Side-chain replacements in an antibody against a Muldoonvirus protein

The target was the DUF7320 domain-containing protein from Muldoonvirus, possibly a single domain of it.

Target sequence, whose residues carry no prefix: MITDKSFTIEEFAQKSNQLIQEVVKRMNERNERVTIQVERTGFAQYDIIAQEQGFTYGVTISRQKDGRVTTNRFYGA

Starting antibody Fv, with heavy (H:) and light (L:) chains each numbered sequentially: VH: QVQLQESGPGLVAPSQSLSITCTVSGFSLTKYAINWVRQPPGKGLEWLGMILVNGNASYNSALKSRLSISKDNSKSQVFLKMNSLHTDDTARYYCARAMYRKKEYWGQGTTLTVSS VL: DIVLTQSPASLSASVGETVTITCRASGNINNNLAWYQQKQGKSPQLLVYYTSRLLDGVPSRFSGSGSGTQYSLKINSLQPEDFGSYYCQHREGRTLTFGGGTKLEIK

Predicted complex (target, then binder):
């Protein structure tokens, strides 16, 4: 997902909270055993990290240079 | 603290079956998936399969018909079985705990030689 | 299935040089690309996951980059302990694949 709107650093703080709650809700709805952890991984970046059946998956939320906000799904190694 | 150790027969004749055991300590197989990886002498890494917490396994599609991965949570053991061995199956076999929270652990590996 | 092609297959460099190893995927892997180091006679060690995220204890002279189908591992100021083999790896949920490897030799 990528937003159409450009966010300031201050607006990103509020937007990231909204996105984190949405991602956590969707992870809980997957009907799988997950432990969910939220980490700040950069100045304008957060990871929502889960363990699915013993391996890592997650979502990274980032503010881009142009101020747009992205969410991307990732797997651990 | 976390440790994985592979053990197997060392030398096996072609057409026979392999059984390698991964014994783990310092963590529970009820919380972590385990990968199997092999490496022929002088060659690269080849993923064989993964066993999940629930006991289901996924396999390398090229080897799937010959592989079986299972585990015994109470014994902290994961088992790799491979049928119809060829000399090309000669390799070092590793088990590894899947990455979580930026940590991944490998055993030292055990060598299997398939020779007449 | 995704195939990972590494280049070069082998590479020689001097201490202090900067080297780059590449990994090309047969389809878009959405940054789900890891790098492993394997020193002679040792088990592989994970260096990087999700393209650019270093594991704890990995020196900052290592950096990963890329997107889509093209990925790289860069080693600045090469040290004697950096020689060995390097593998890229992709996870697609419950399946994995490795690249063919790159052997890094010190001149």
């Amino acid at each position: 997902m990528i937003t159409d709107k450009s966010f300031t650093i201050e607006e990103f703080a509020q937007k990231s909270n909204q996105l984190i709650q949405e991602v956590v809700k969707r992870m809980n709805e997957r009907n799988e055993r997950v432990t969910i952890q939220v980490e700040r991984t950069g100045f304008a970046q957060y990871d929502i990290i889960a363990q699915e059946q013993g391996f890592t998956y997650g979502v990274t939320i980032s503010r881009q240079k142009d101020g747009r906000v992205t969410t991307n799904r990732f797997y651990g190694a | 603290q976390v440790q994985l150790q592979e053990s197997g027969p060392g030398l096996v004749a072609p057409s026979q079956s392999l059984s390698i055991t991964c014994t783990v300590s310092g963590f529970s197989l009820t919380k972590y998936a385990i990968n199997w990886v092999r490496q022929p002498p002088g060659k690269g890494l080849e993923w064989l399969g993964m066993i999940l917490v629930n006991g289901n396994a996924s396999y390398n599609s090229a080897l799937k018909s010959r592989l079986s991965i299972s585990k015994d949570n109470s014994k902290s053991q994961v088992f790799l079985k491979m049928n119809s061995l060829h000399t090309d199956d000669t390799a070092r076999y590793y088990c590894a705990r899947a990455m979580y929270r930026k940590k991944e652990y490998w055993g030292q590996g055990t060598t299997l030689t398939v020779s007449s | 299935d995704i195939v990972l092609t590494q280049s070069p297959a082998s590479l020689s460099a001097s201490v202090g040089e900067t080297v780059t190893i590449t990994c090309r995927a047969s389809g878009n892997i959405n940054n789900n690309l890891a790098w492993y180091q394997q020193k002679q006679g040792k088990s592989p060690q994970l260096l990087v996951y999700y393209t650019s995220r270093l594991l704890d204890g990995v020196p900052s002279r290592f950096s990963g980059s890329g997107s889509g189908t093209q990925y790289s591992l860069k080693i600045n100021s090469l040290q004697p302990e950096d020689f060995g083999s390097y593998y890229c790896q992709h996870r697609e949920g419950r399946t994995l694949t490795f690249g063919g490897g790159t052997k890094l030799e010190i001149k």

All structures and binding outcomes here were computed, and none was tested experimentally.

The first variant made H:L52H and L:R94Q in the starting design, which served as the reference. H:L52 had rested against target Q53 and F55, while L:R94 touched F55 and formed a salt bridge with E52. The predicted verdict was much worse binding. No reliable pose emerged, so new contacts were unknown. Losing a hydrophobic contact, a charge pair or both may have been responsible.

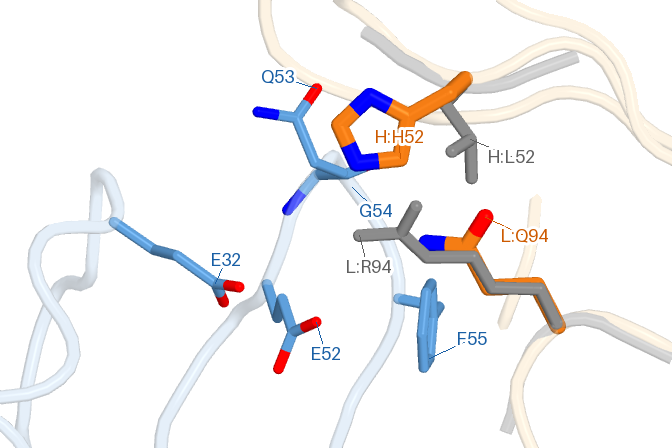
H:L52H and L:R94Q overlaid on the reference pose near E52, Q53 and F55, with old side chains gray, new ones orange and target residues blue. These views use one predicted model apiece and draw its polar contacts as dashes; the text goes by what most predictions agree on, which may be fewer bonds.

Next came L:N32T and L:Y50R. L:N32 had hydrogen-bonded to the backbone of Y75, and L:Y50 lay against T60 and F74. Adding the pair was expected to make binding far weaker. Again the antibody could not be placed with confidence. A flexible, charged arginine may have been a poor substitute for a ring beside F74, though the two effects were not separated.

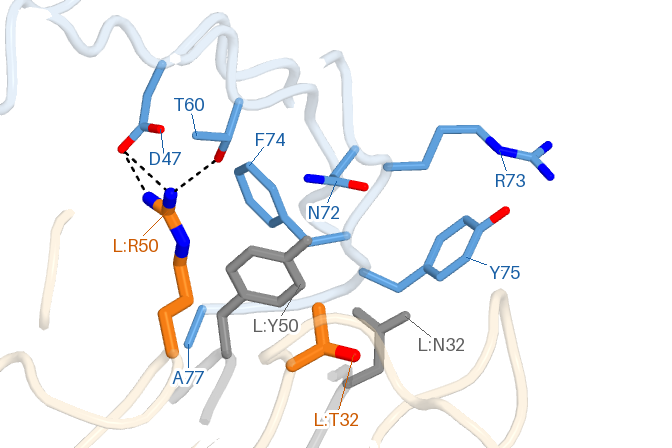
L:Y50R and L:N32T with target T60, F74 and Y75.

H:R101W and L:Y49W put tryptophans where H:R101 had grazed Q37 and T56, and framework residue L:Y49 had grazed F74, G76 and A77. This variant was predicted to bind more weakly than the reference. H:W101 met T35, Q37, I49 and Q51, and L:W49 met F74 and G76. However, H:K31 lost its backbone hydrogen bond to Q51 and L:Y50 left T60, suggesting that the bulky rings disturbed the existing fit.

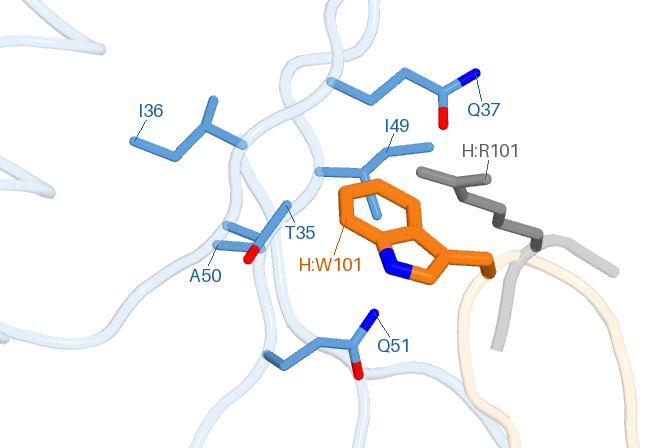
H:R101W with target T35, Q37, I49 and Q51.

H:L52I and H:N54S altered the second heavy-chain loop. Both original residues had contacted Q53, with H:L52 also touching F55 and H:N54 supplying a backbone hydrogen bond. Taken together, the replacements strongly disfavored modelled binding. H:S54 now hydrogen-bonded to D47, which H:I52 only brushed. The loop faced a different part of the target, so even conservative changes had apparently cost it its hold around Q53.

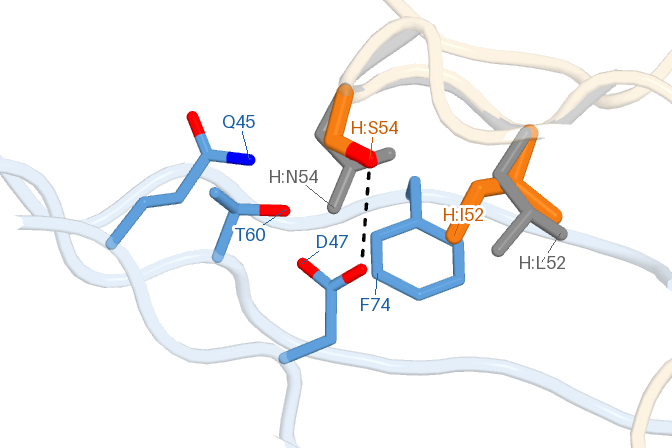
H:N54S and H:L52I near Q45, D47 and T60, with the old binder overlaid on the new pose.

L:G93L added a side chain where glycine had only skimmed F55 and Y75. With it in place, computed binding was weaker than for the reference. Leucine reached F55, Y57 and Y75, but L:R91 lost its hydrogen bond to the G76 backbone and L:Y50 lost T60. Glycine's small size or backbone freedom probably mattered more than the added hydrophobic contact.

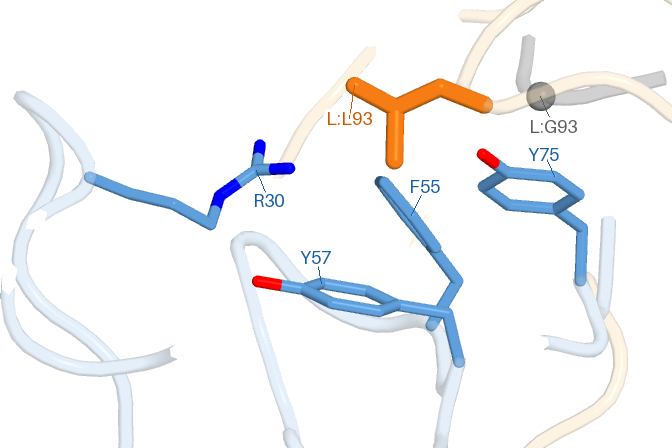
L:G93L with target F55, Y57 and Y75.

H:Y32R replaced a tyrosine in marginal contact with Q51 and G54. The predicted verdict was improved binding, and this variant became the reference. Arginine merely brushed G54, and the backbone hydrogen bond from H:K31 to Q51 disappeared. The contacts did not explain the gain.

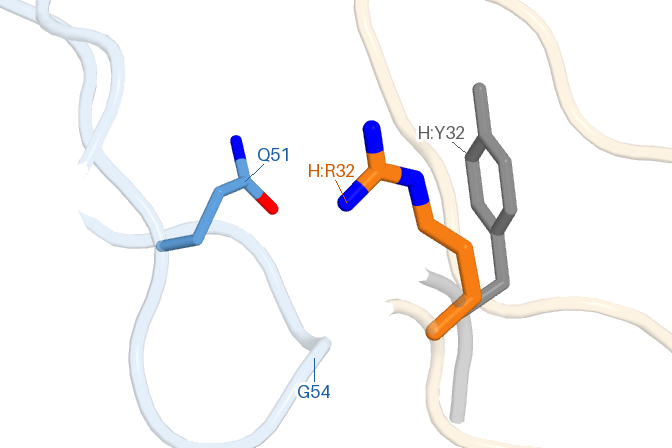
H:Y32R with target Q51 and G54.

H:A33G was then paired with H:I34T. H:A33 had nestled against G54 and shared a backbone-to-backbone hydrogen bond with it, whereas H:I34 had no steady target contact. Adding both was expected to weaken binding greatly. H:G33 lost the bond and only grazed Q53 and G54, and H:T34 stayed clear of the target. Trimming two neighbors at once may have loosened the loop.

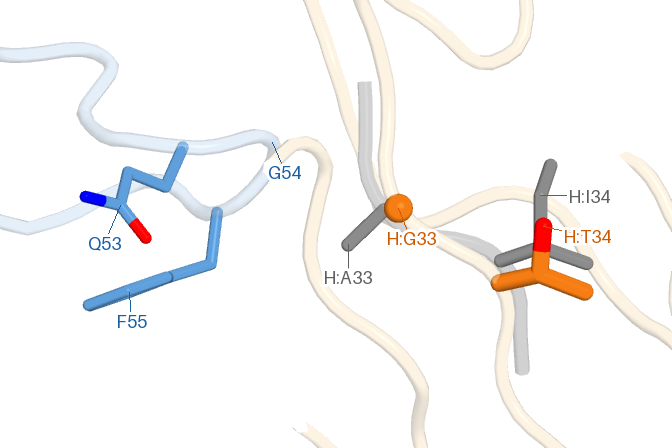
H:A33G and H:I34T with target Q53, G54 and F55.

Another variant combined H:A33G with L:R94Y, changing the alanine against G54 and the arginine that engaged E52 and F55. It was predicted to bind more tightly than the reference, and both replacements were carried forward. This time H:G33 kept the backbone bond to G54. L:Y94 hydrogen-bonded to the side chain and backbone of E52 and lay against E52, Q53 and F55, while L:R91 switched a hydrogen bond from the A77 backbone to that of T56. Tyrosine's broad ring and polar tip plausibly suited this mixed surface, although neither replacement was tested alone.

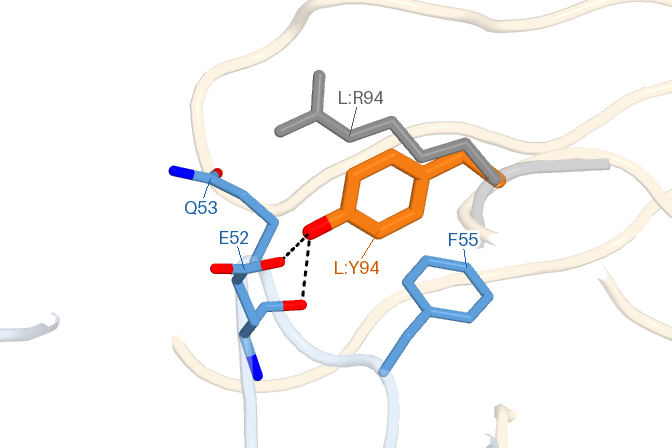
L:R94Y with target E52, Q53 and F55.

H:I34T was retried at a position that now faintly touched F55. Taken on its own, it appeared neutral for predicted binding and was not kept. Threonine made the same faint contact. H:G33 and H:T34 were thus tolerated together here, unlike before, perhaps because L:Y94 steadied the interface. The cost of a replacement can depend on its background.

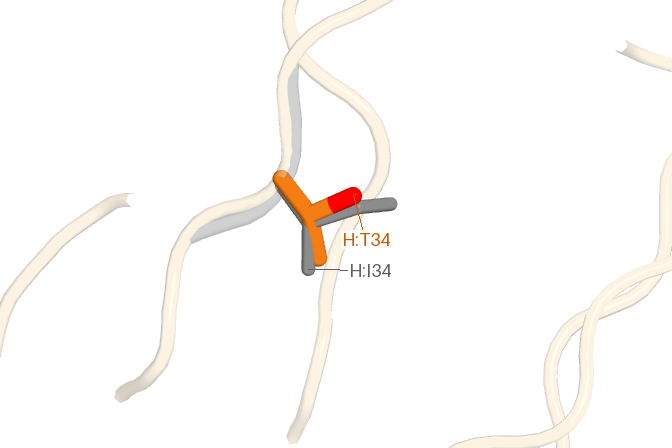
H:I34T, with no target residue near enough to be drawn.

L:Y50G and L:R91N shortened two large side chains. L:Y50 had covered T60 and F74, while L:R91 touched F55 and Y75 and hydrogen-bonded to the backbones of T56 and G76. With both replacements in place, modelled binding was far weaker than for the reference. No dependable pose was found. Glycine offers no ring and asparagine lacks arginine's reach, so either could have removed an important support.

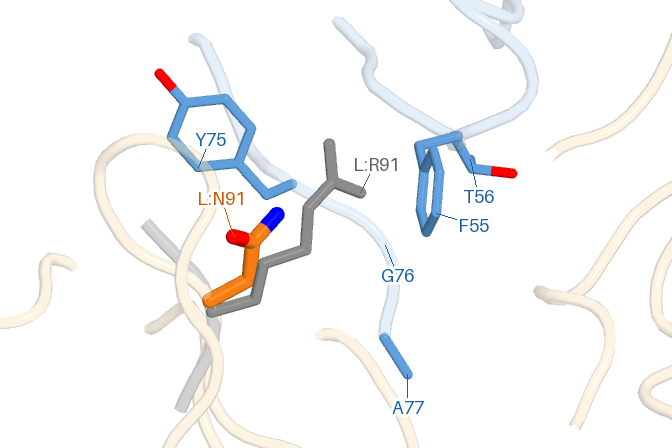
L:R91N overlaid on the reference pose near F55, T56, Y75 and G76.

L:E92M exchanged a glutamate that leaned on Y75 for methionine. The computed verdict was worse binding. Methionine still touched Y75, and L:Y49 gained contact with F74, so the contacts offered no clear reason for the decline.

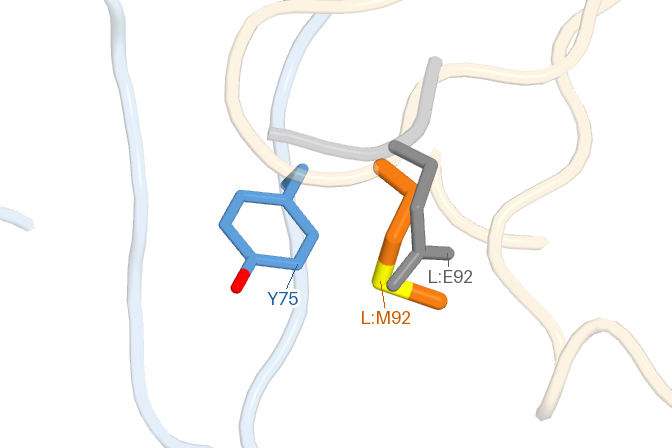
L:E92M with target Y75.

H:A98V enlarged an alanine that sat against F55. Adding it was expected to make binding much weaker. Valine still met F55, but L:N32 shifted its packing from Y75 to F74 and L:R91 lost its bond to the G76 backbone. The space was probably too tight for a branched side chain to enter without displacing its surroundings.

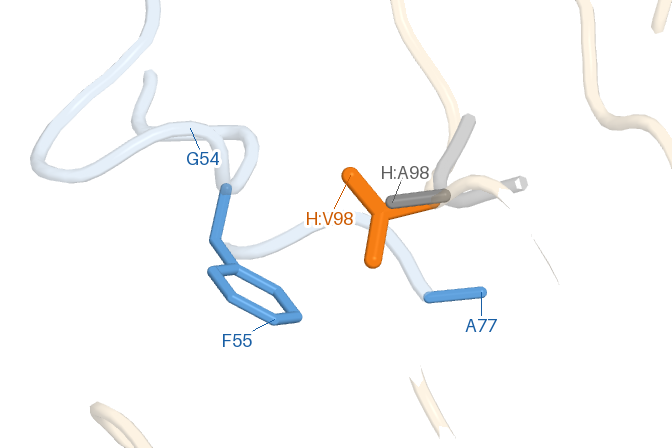
H:A98V with target G54, F55 and A77.

H:R32Q was combined with H:I34T. The arginine had lightly touched Q51 and G54, as the isoleucine had F55. This variant was predicted to bind more tightly than the reference and took its place. Both new residues kept those marginal contacts, and L:Y49 settled against F74. Since H:I34T alone had been neutral, the gain likely came from glutamine or its pairing with threonine, for reasons the local contacts did not reveal.

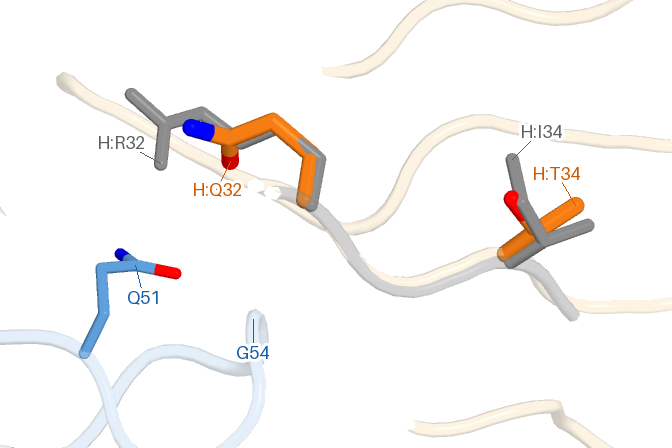
H:R32Q and H:I34T with target Q51 and G54.

H:M99N replaced a methionine that lay across T56 and G76 and made a backbone hydrogen bond to T56. By itself, it appeared to disfavor binding in the prediction. The backbone bond survived, but the packing vanished and L:R91 lost its bond to G76. Short, polar asparagine presumably could not fill the space that methionine had occupied.

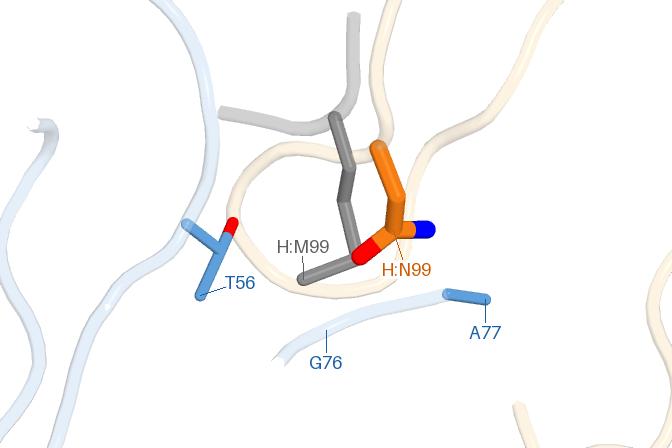
H:M99N with target T56, G76 and A77.

H:Q32Y and L:Y94R restored two starting residues. H:Q32 had skimmed Q51 and G54, while L:Y94 bonded to E52 and rested on Q53 and F55. With these in place, computed binding was far weaker than for the reference. H:Y32 remained peripheral, and L:R94 found no steady contact, not even its original salt bridge. L:R53 also lost a hydrogen bond to Q45. New heavy-chain contacts with Q37, Q51 and F55 apparently could not compensate. The result fitted an important role for L:Y94 without isolating it.

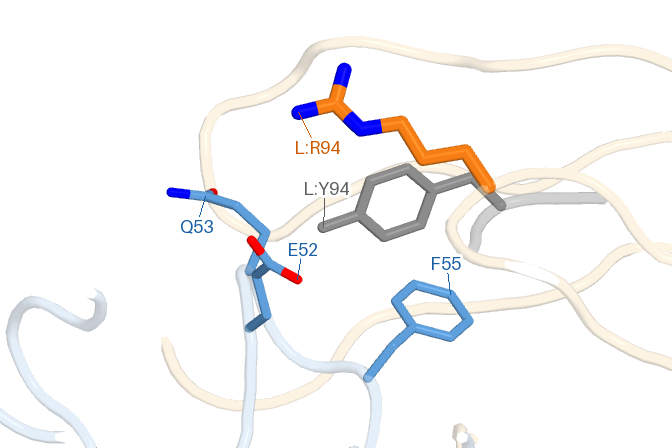
L:Y94R with target E52, Q53 and F55.

H:T34S and L:Y50F removed a methyl group from the threonine near F55 and a hydroxyl from the tyrosine against T60 and F74. The predicted verdict was steady binding, and the reference was retained. H:S34 still grazed F55 and L:F50 kept both contacts, while L:Y94 gained packing with E52 and L:Y49 lost F74. The ring of L:Y50 therefore seemed to matter more than its hydroxyl.

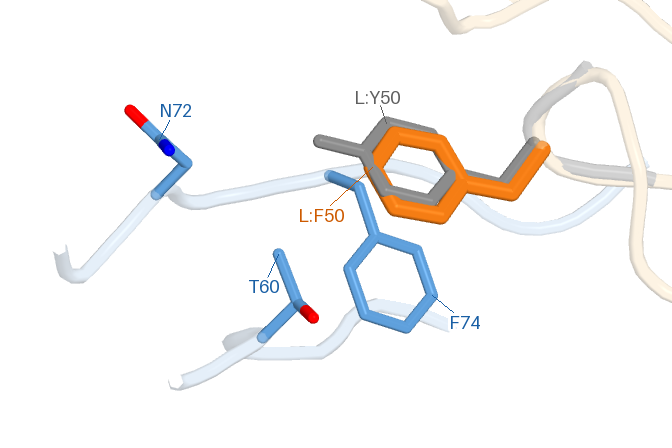
L:Y50F with target T60, N72 and F74.

H:V53Y and L:R53Y introduced a tyrosine into each chain. H:V53 had touched Q53 and shared a backbone hydrogen bond with it. L:R53 had formed a salt bridge with D47, hydrogen-bonded to Q45 and T60, and touched T41. Adding the pair was expected to weaken binding sharply. The resulting pose was too uncertain to interpret. Tyrosine could not supply the charge opposite D47, and a larger residue may also have crowded Q53.

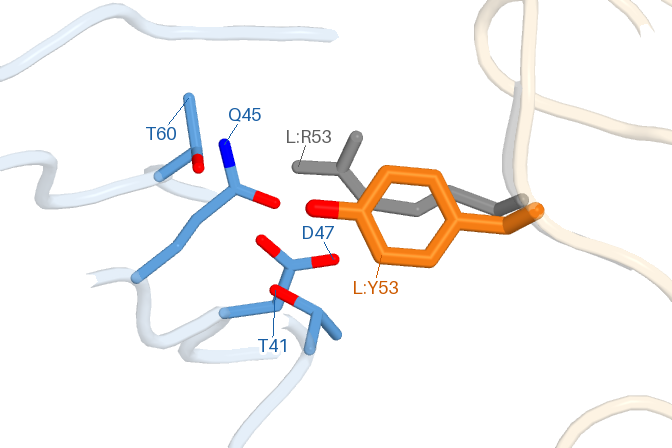
L:R53Y overlaid on the reference pose near T41, Q45, D47 and T60.

L:G93Y placed a ring where glycine had scarcely met Y75. This variant was predicted to bind much more weakly than the reference. Tyrosine pressed against Y75, but H:M99 lost contact with G76, H:R101 lost Q37, and L:R53 lost its bond to Q45. As with leucine here, a local gain seemed to come at the expense of the wider fit.

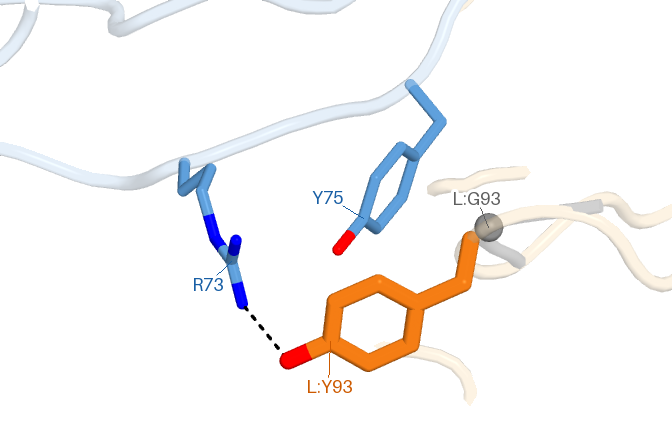
L:G93Y with target R73 and Y75.

The best design overall carried H:Y32Q, H:A33G, H:I34T and L:R94Y. It was predicted to bind far better than the starting antibody, with a confidently modelled interface.

Final sequence: VH: QVQLQESGPGLVAPSQSLSITCTVSGFSLTKQGTNWVRQPPGKGLEWLGMILVNGNASYNSALKSRLSISKDNSKSQVFLKMNSLHTDDTARYYCARAMYRKKEYWGQGTTLTVSS VL: DIVLTQSPASLSASVGETVTITCRASGNINNNLAWYQQKQGKSPQLLVYYTSRLLDGVPSRFSGSGSGTQYSLKINSLQPEDFGSYYCQHREGYTLTFGGGTKLEIK

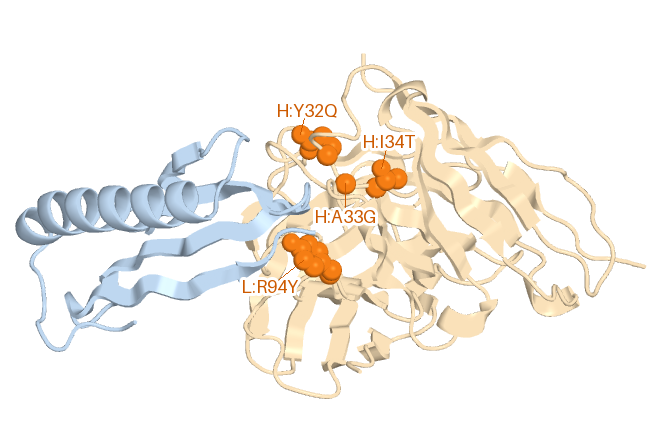
The whole final complex, with the target pale blue, the binder pale orange and side chains that differ from the start as orange spheres.

The predictions favored a binder that closely fitted the target's stretch from E52 to T56. Backbone hydrogen bonds came from H:G33, H:V53, H:N54 and H:M99. Hydrophobic H:M50 and H:L52 and small H:A98 surrounded F55, and the long side chain of H:M99 spanned T56 and G76. L:Y94 offered both a ring for Q53 and F55 and hydrogen bonds for E52. At the edge, glutamine was preferred at H:32, in the company of H:T34, though no direct contact explained why.

Elsewhere, the favored designs kept an aromatic ring at L:50 against T60 and F74, arginine at L:53 for D47 and its polar neighbors, arginine at L:91 to reach the backbones of T56 and G76, and glutamate at L:92. The predictions argued against bulk at L:G93 or H:A98, a short polar residue at H:M99, and paired tryptophans at H:101 and L:49. Larger side chains repeatedly won contacts of their own while established ones were lost, so the predictions favored preserving the fit of the whole interface over adding contact at any one spot.